Researcher: The target is an SDR family NAD(P)-dependent oxidoreductase from Limosilactobacillus mucosae, possibly just one domain: MAKDLENKTAIVTAASRGIGLAIAEKFVAEGAIVYMAVRDSEKNRQLTEQLHDQNENYRCVFYDAFDFTTYAPMIQQVVDEVGHLDILVNNCWHNGR

The starting design is a 63-residue minibinder: MKYLYVDVYLNLETLSEEEFRKVYELVAEAAAEFAESVEELRKEAEKEYKSTKKGKFRIKVEE

Modelled complex:
């Protein structure tokens, strides 16, 4: 079957685990290039490098989820590297009630 | 109680309606792995899709 997101580029925030990682995996399985936006740490560098070794469509970009001023530079970096951005997934946790 | 909002922004200049729907389905499937109410997520997703012809949708995941 054809890959439904072939030639698309996405950023997924909070992508080092949980739902963010699951979204990144599903996008890559459909042929997308996915920039996993994660906090810059040794563990996250190792994770994204391991994923990239499995499939070159896994990529890595760094941001700070607690500093909204880091989001625009992150997005610009991806656009600079690939030339376009088709999908942005922003995962944000809130305390209810 | 803690909520996760998954905000998805889509470039409608580069994505077809089918690609939009596929992105939506994949995000909803991933969210369902972490939600107690898969059926409600699917219903909200269908409503959001119909209303989001402006290239954005949101999925809320409750724990």
């Amino acid at each position: 079957m054809a890959k439904d997101l072939e030639n698309k580029t996405a950023i997924v925030t909070a992508a080092s685990r949980g739902i963010g990682l699951a979204i990144a995996e599903k996008f890559v399985a459909e042929g997308a290039i996915v920039y996993m936006a994660v906090r810059d740490s040794e563990k996250n560098r190792q994770l994204t490098e391991q994923l990239h070794d499995q499939n070159e469509n896994y990529r890595c970009v760094f941001y700070d989820a607690f500093d909204f001023t880091t989001y625009a530079p992150m997005i610009q970096q991806v656009v600079d590297e690939v030339g376009h951005l088709d999908i942005l997934v922003n995962n944000c946790w809130h305390n209810g009630r | 109680m803690k909520y996760l909002y998954v905000d998805v922004y889509l470039n409608l200049e580069t994505l077809s309606e089918e690609e939009f729907r596929k992105v939506y389905e994949l995000v909803a499937e991933a969210a369902a792995e972490f939600a107690e109410s898969v059926e409600e997520l699917r219903k909200e997703a269908e409503k959001e899709y119909k209303s989001t012809k402006k290239g954005k949708f949101r999925i809320k995941v409750e724990e």

Where does it sit?

Modeller: Its first strand pairs with the target strand spanning L88 to H94, while its first helix covers target I19, I23, K26 and F27. Every structure and outcome here is computed, with nothing measured in a laboratory. Each design is built on and compared with the best so far, the reference.

Researcher: Binder E19 forms a salt bridge with target K8, and V23 rests against target L5, F27 and I87. Is E19R with V23A a stronger binder, a weaker one, or unchanged?

Modeller: Much weaker, by prediction, so both are dropped. No reliable binding arrangement emerges. Arginine may repel K8 and alanine may leave a cavity, but their effects cannot be separated.

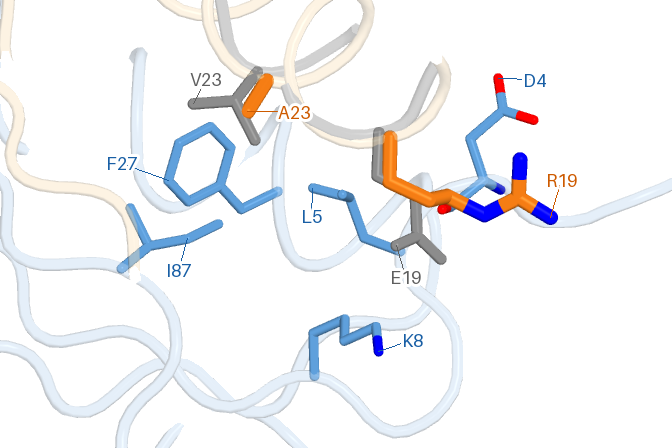
E19R and V23A near target D4, L5, K8, F27 and I87, with old side chains gray, new ones orange and target residues blue. Dashes in these pictures mark polar contacts in a single prediction; the text counts only contacts that most of the models share.

Researcher: Binder M1 hydrogen-bonds to target G96 through the backbones, and Y24 has no lasting contact. Are M1S and Y24H likely to reinforce the interaction?

Modeller: Yes, it is predicted to be reinforced, and this becomes the reference. S1 keeps the bond, H24 stays unengaged, and binder Y3 gains packing against target H94. Any benefit may be indirect.

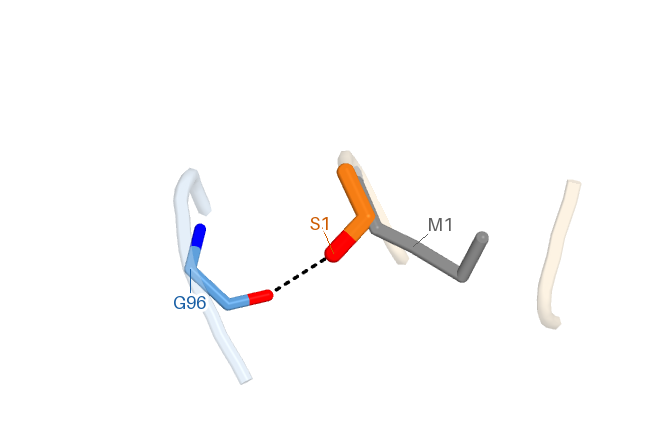
M1S beside target G96.

Researcher: Binder L4 touches target I19, N91, C92 and W93, E19 pairs with target K8, and E63 has no regular partner. L4V, E19Q and E63V would impair recognition. True?

Modeller: Not true; predicted recognition improves, and all three carry forward. V4 retains target I19 and W93, Q19 hydrogen-bonds to the backbone of target D4, and V63 stays unengaged. Valine's preference for strands or the new bond could contribute.

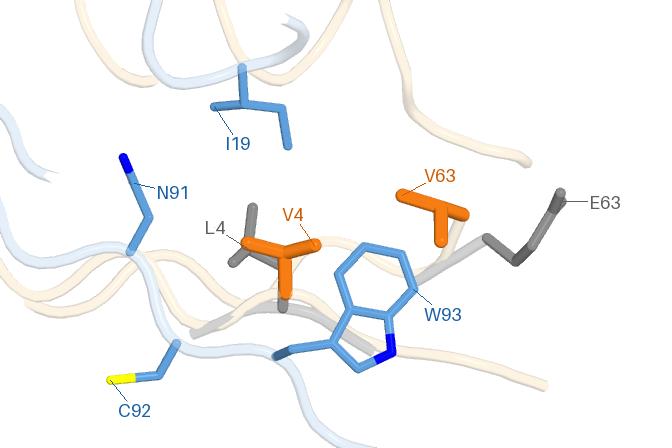
L4V and E63V, with target I19, N91, C92 and W93.

Researcher: Q19I replaces the glutamine bonded to target D4. Briefly, what is the expected effect?

Modeller: It is expected to diminish binding greatly, so Q19 stays. Isoleucine only grazes D4, and binder V23 loses target L5. A hydrocarbon side chain cannot donate glutamine's hydrogen bond, which probably matters here.

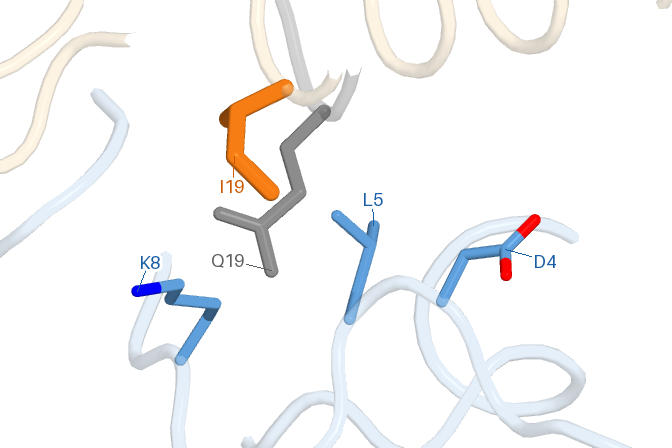
Q19I near target D4, L5 and K8.

Researcher: Binder K2 brushes target H94 and N95, V6 brushes target I19, I23 and V89 to N91, and F34 covers target G18 and I19. Would K2V, V6Q and F34V raise or lower binding?

Modeller: Lower it sharply, the prediction says, and none is kept. V2 meets target W93, Q6 touches target I19 and V89 and hydrogen-bonds to N91, and V34 retains only target I19. Burying a polar amide or losing the ring could be costly.

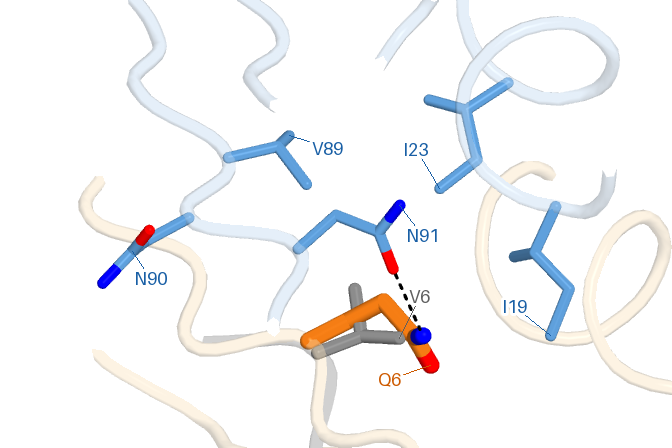
V6Q among target I19, I23, V89, N90 and N91.

Researcher: F34M alone replaces that ring over target G18 and I19. Stronger, weaker or no change?

Modeller: A far weaker predicted binder, so F34 stays. Methionine finds no stable contact, and binder V4 also loses target I19. The broad, rigid ring seems to cover this patch better than a flexible chain.

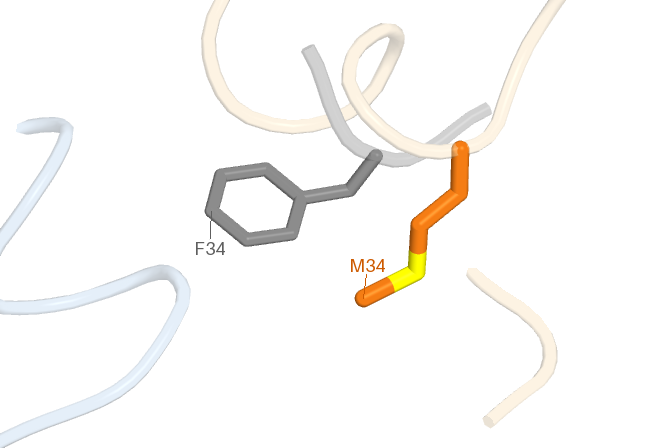
F34M, with the old binder laid onto the new pose.

Researcher: Binder Y5 pairs backbones with target C92 and leans on H94. Is Y5T likely to reinforce the interaction?

Modeller: Yes, reinforcement is predicted, and T5 joins the reference. It preserves both contacts and adds a hydrogen bond to target H94. Threonine suits strands, and its short reach probably places the hydroxyl well for the histidine.

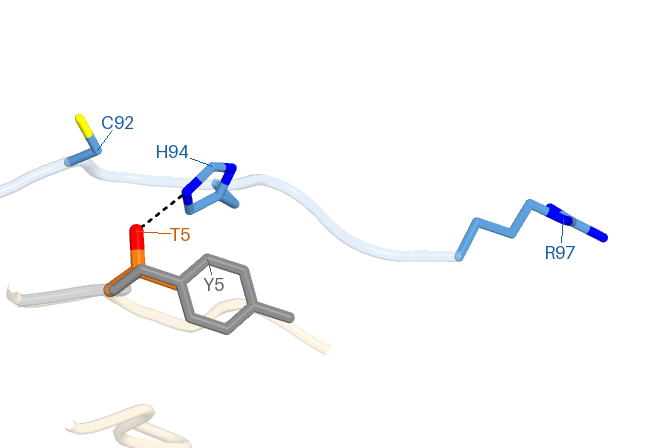
Y5T with target C92, H94 and R97.

Researcher: Binder Y3 has a backbone bond and packing with target H94, while L15 lies against target K8. Y3L with L15N would impair recognition. True?

Modeller: True, modelled recognition is badly impaired, and the reference stands. L3 keeps the backbone bond, but both it and binder T5 lose their packing against H94. N15 trades K8 for a hydrogen bond to the backbone of target D86. Lost packing at either site may be responsible.

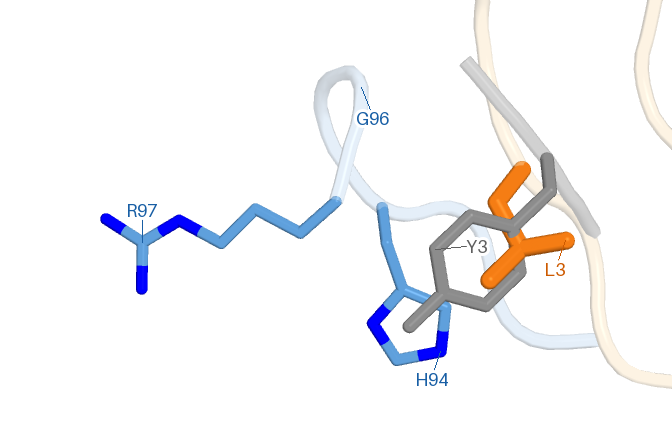
Y3L near target H94, G96 and R97.

Researcher: Binder V6 only skims target I23 and nearby residues, and V38 has no regular partner. In short, what should V6I with V38E do?

Modeller: They are expected to have essentially no effect, and the pair is set aside. I6 settles against I23 and E38 stays unengaged, so the added packing brings no evident net gain.

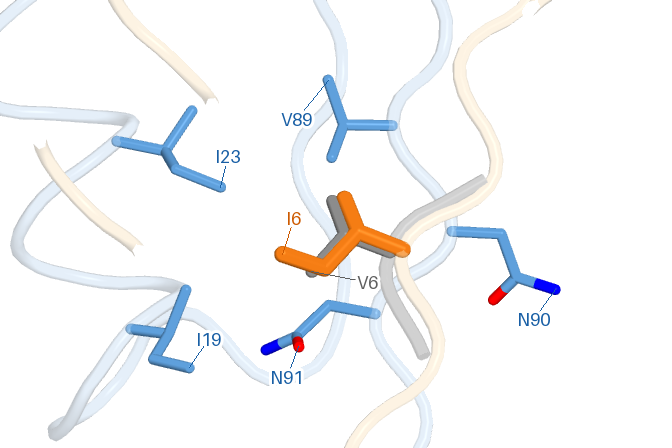
V6I among target I19, I23, V89, N90 and N91.

Researcher: Binder V4 touches target I19 and W93, while K22 has packing and salt bridges with target D4 and E30. Would V4L with K22R raise or lower binding?

Modeller: Lower it greatly, by prediction, so neither stays. L4 regains target N91 and C92, while R22 keeps both bridges but loses packing against E30. Either larger side chain may fit less comfortably.

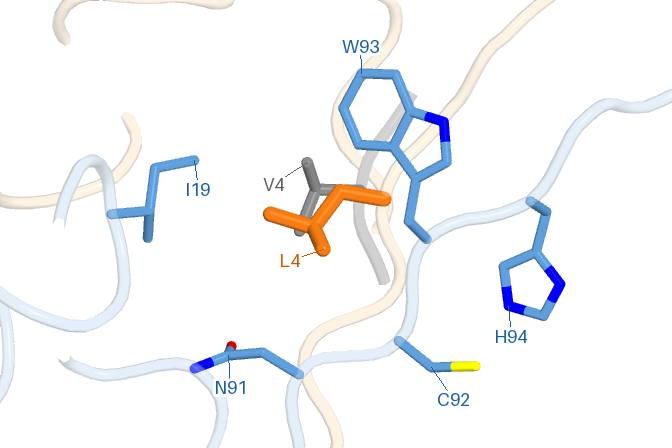
V4L with target I19, N91, C92, W93 and H94.

Researcher: Binder L26 sits against target K26, F27 and E30, and E33 forms a salt bridge with target K26. Which bin for L26Y with E33V: stronger, weaker or unchanged?

Modeller: Much weaker, as computed, and both are discarded. Y26 additionally reaches target L5 and hydrogen-bonds to D4, but V33 loses its bridge, and binder K22 loses those to target D4 and E30. Tyrosine may crowd the lysine out.

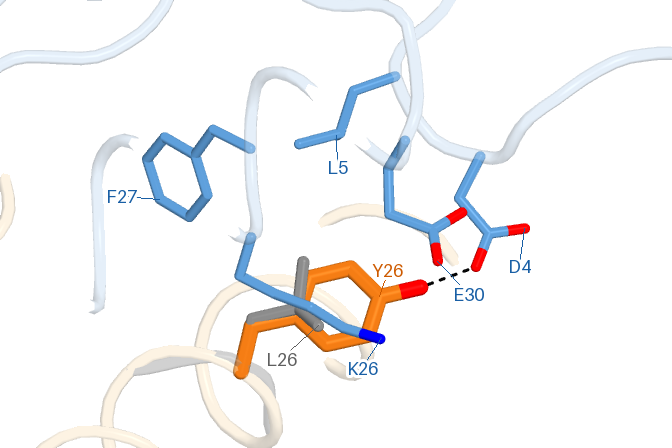
L26Y among target D4, L5, K26, F27 and E30.

Researcher: Binder K2 skims target H94 to G96, and L15 touches target K8. Are K2A and L15V likely to reinforce the interaction?

Modeller: No, it is predicted to stay as it is, and so does the reference. A2 rests on target W93, and V15 shifts to target D86, perhaps an even exchange.

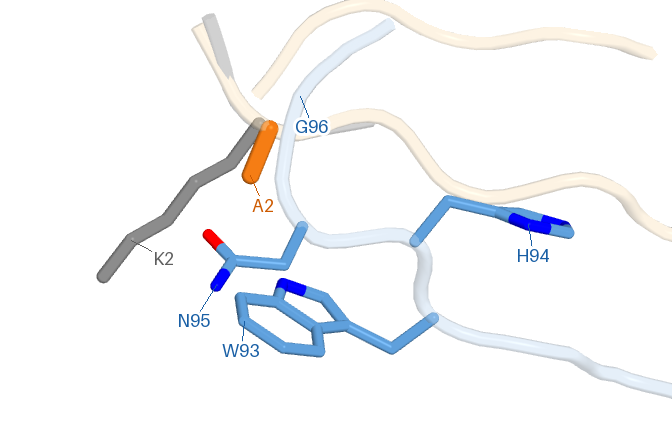
K2A beside target W93, H94, N95 and G96.

Researcher: Binder L10 lightly contacts target D86 and I87, and A31 just reaches target I19. L10V with A31Y would impair recognition. True?

Modeller: True, predicted recognition suffers heavily, so neither is kept. V10 packs against I87 and Y31 against I19, but binder V4 loses I19 and E33 loses its bridge to target K26. The bulky tyrosine may displace its neighbours.

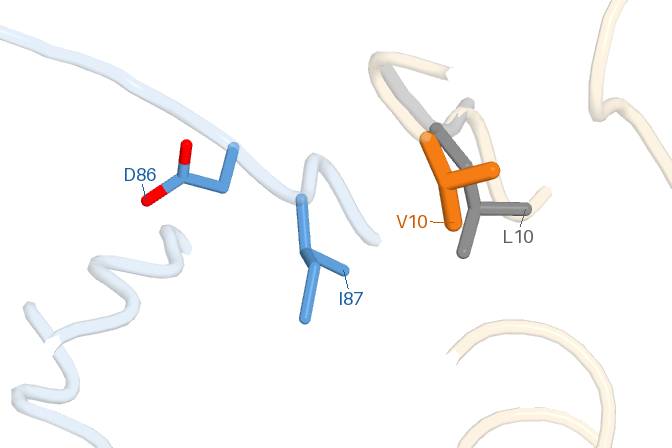
L10V beside target D86 and I87.

Researcher: Binder K2 grazes target H94 to G96, V6 grazes the patch around target I23, and A28 has no lasting contact. Briefly, what is expected of K2G, V6I and A28L?

Modeller: They are expected to enhance binding, and this becomes the reference. G2 skims target W93 to G96, I6 packs against I23, and L28 stays unengaged. That same I6 contact brings no gain alongside V38E, so the contacts leave this improvement unexplained.

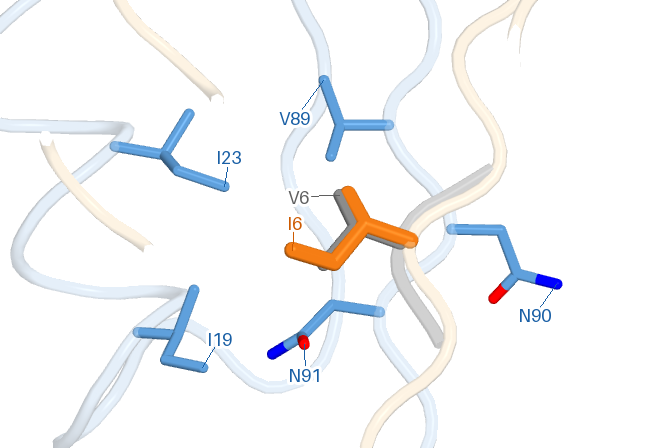
V6I with target I19, I23, V89, N90 and N91.

Researcher: Neither binder E36 nor E46 consistently touches the target. Would E36K with E46R raise or lower binding?

Modeller: Neither; modelled binding is about level, and the reference holds. Binder L15 gains target D86, but both new residues remain outside the interface, probably why their charges matter little.

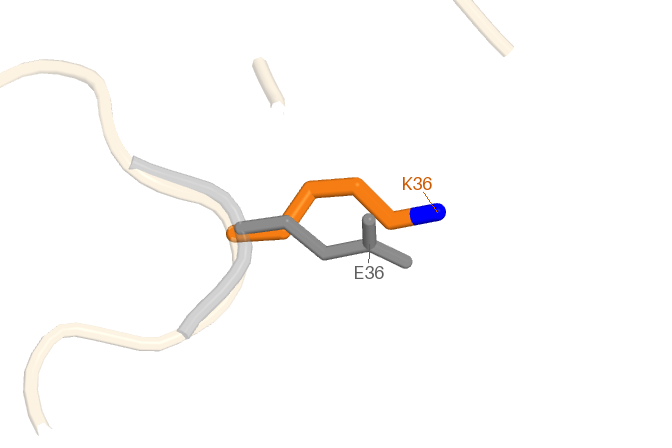
E36K, with no target residue close enough to draw.

Researcher: Binder E18 and K56 also lack regular target partners. Sort E18R with K56R: stronger, weaker or no change?

Modeller: No change is predicted, and neither is adopted. R18 forms a salt bridge with target D4, while R56 stays unengaged. Binder K22 already pairs with D4, so another partner may add little.

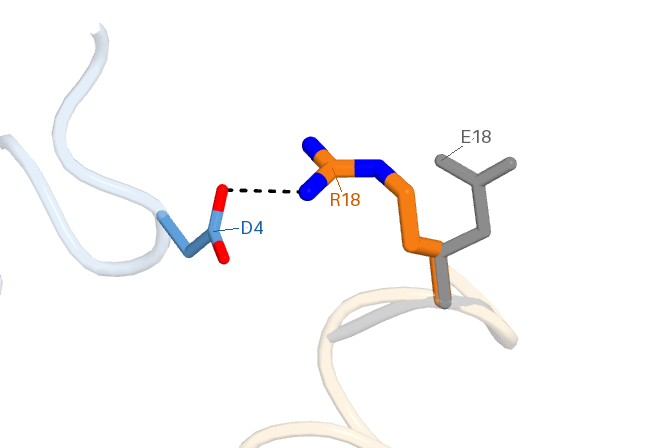
E18R beside target D4.

Researcher: Is E36K alone, at that binder loop position away from the target, likely to reinforce the interaction?

Modeller: No, the prediction leaves it about the same, so E36 stays. Lysine finds no partner either, suggesting that both charges are tolerated.

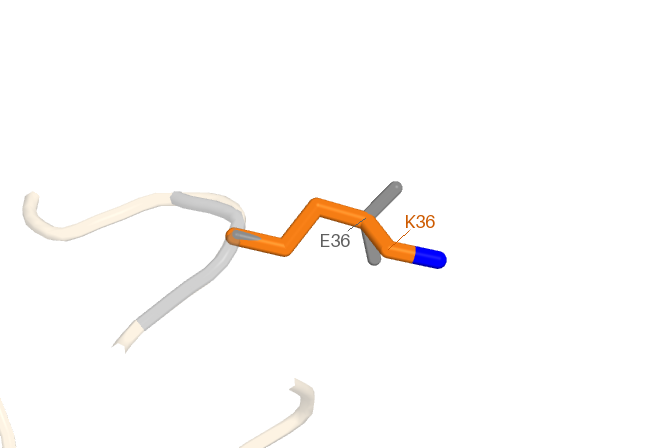
E36K, with no target residue near enough to show.

Researcher: Which design is best overall?

Modeller: The one carrying M1S, K2G, L4V, Y5T, V6I, E19Q, Y24H, A28L and E63V, predicted to bind far better than the start: SGYVTIDVYLNLETLSEEQFRKVHELVLEAAAEFAESVEELRKEAEKEYKSTKKGKFRIKVEV

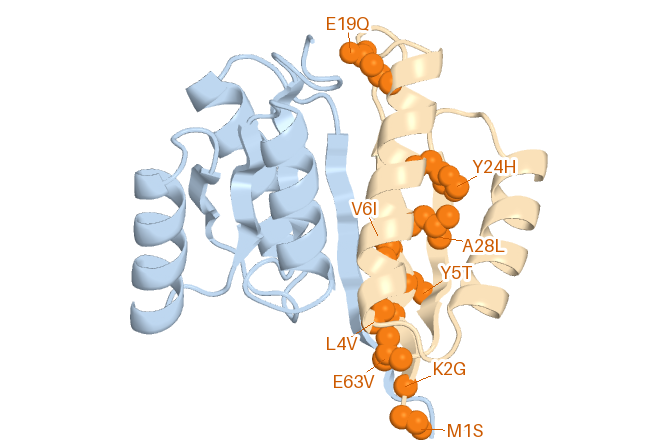
The final complex, with the target pale blue, the binder pale orange and side chains differing from the start as orange spheres.

Researcher: What does this target want from a binder?

Modeller: The predictions favor backbone pairing from binder positions 3, 5, 7, 9 and 11 to target H94, C92, N90, L88 and D86. Threonine at 5, hydrogen-bonding to target H94, is the clearest single gain. An aromatic at 3, compact valine at 4 and a nonpolar residue at 6 also seem preferred, though that evidence comes from combined replacements.

On the binder helix, they favor glutamine over isoleucine at 19, facing target D4, and phenylalanine at 34, over target G18 and I19. Between these, nonpolar V23, L26, V27 and A30 cover the target helix, flanked by salt bridges from binder K22 to target D4 and E30, and from binder E33 to target K26.

They argue against removing the ring at 34 and, less certainly, against shrinking 23 or putting bulky aromatics at 26 or 31. A new contact is no reason to expect stronger binding when it costs established ones.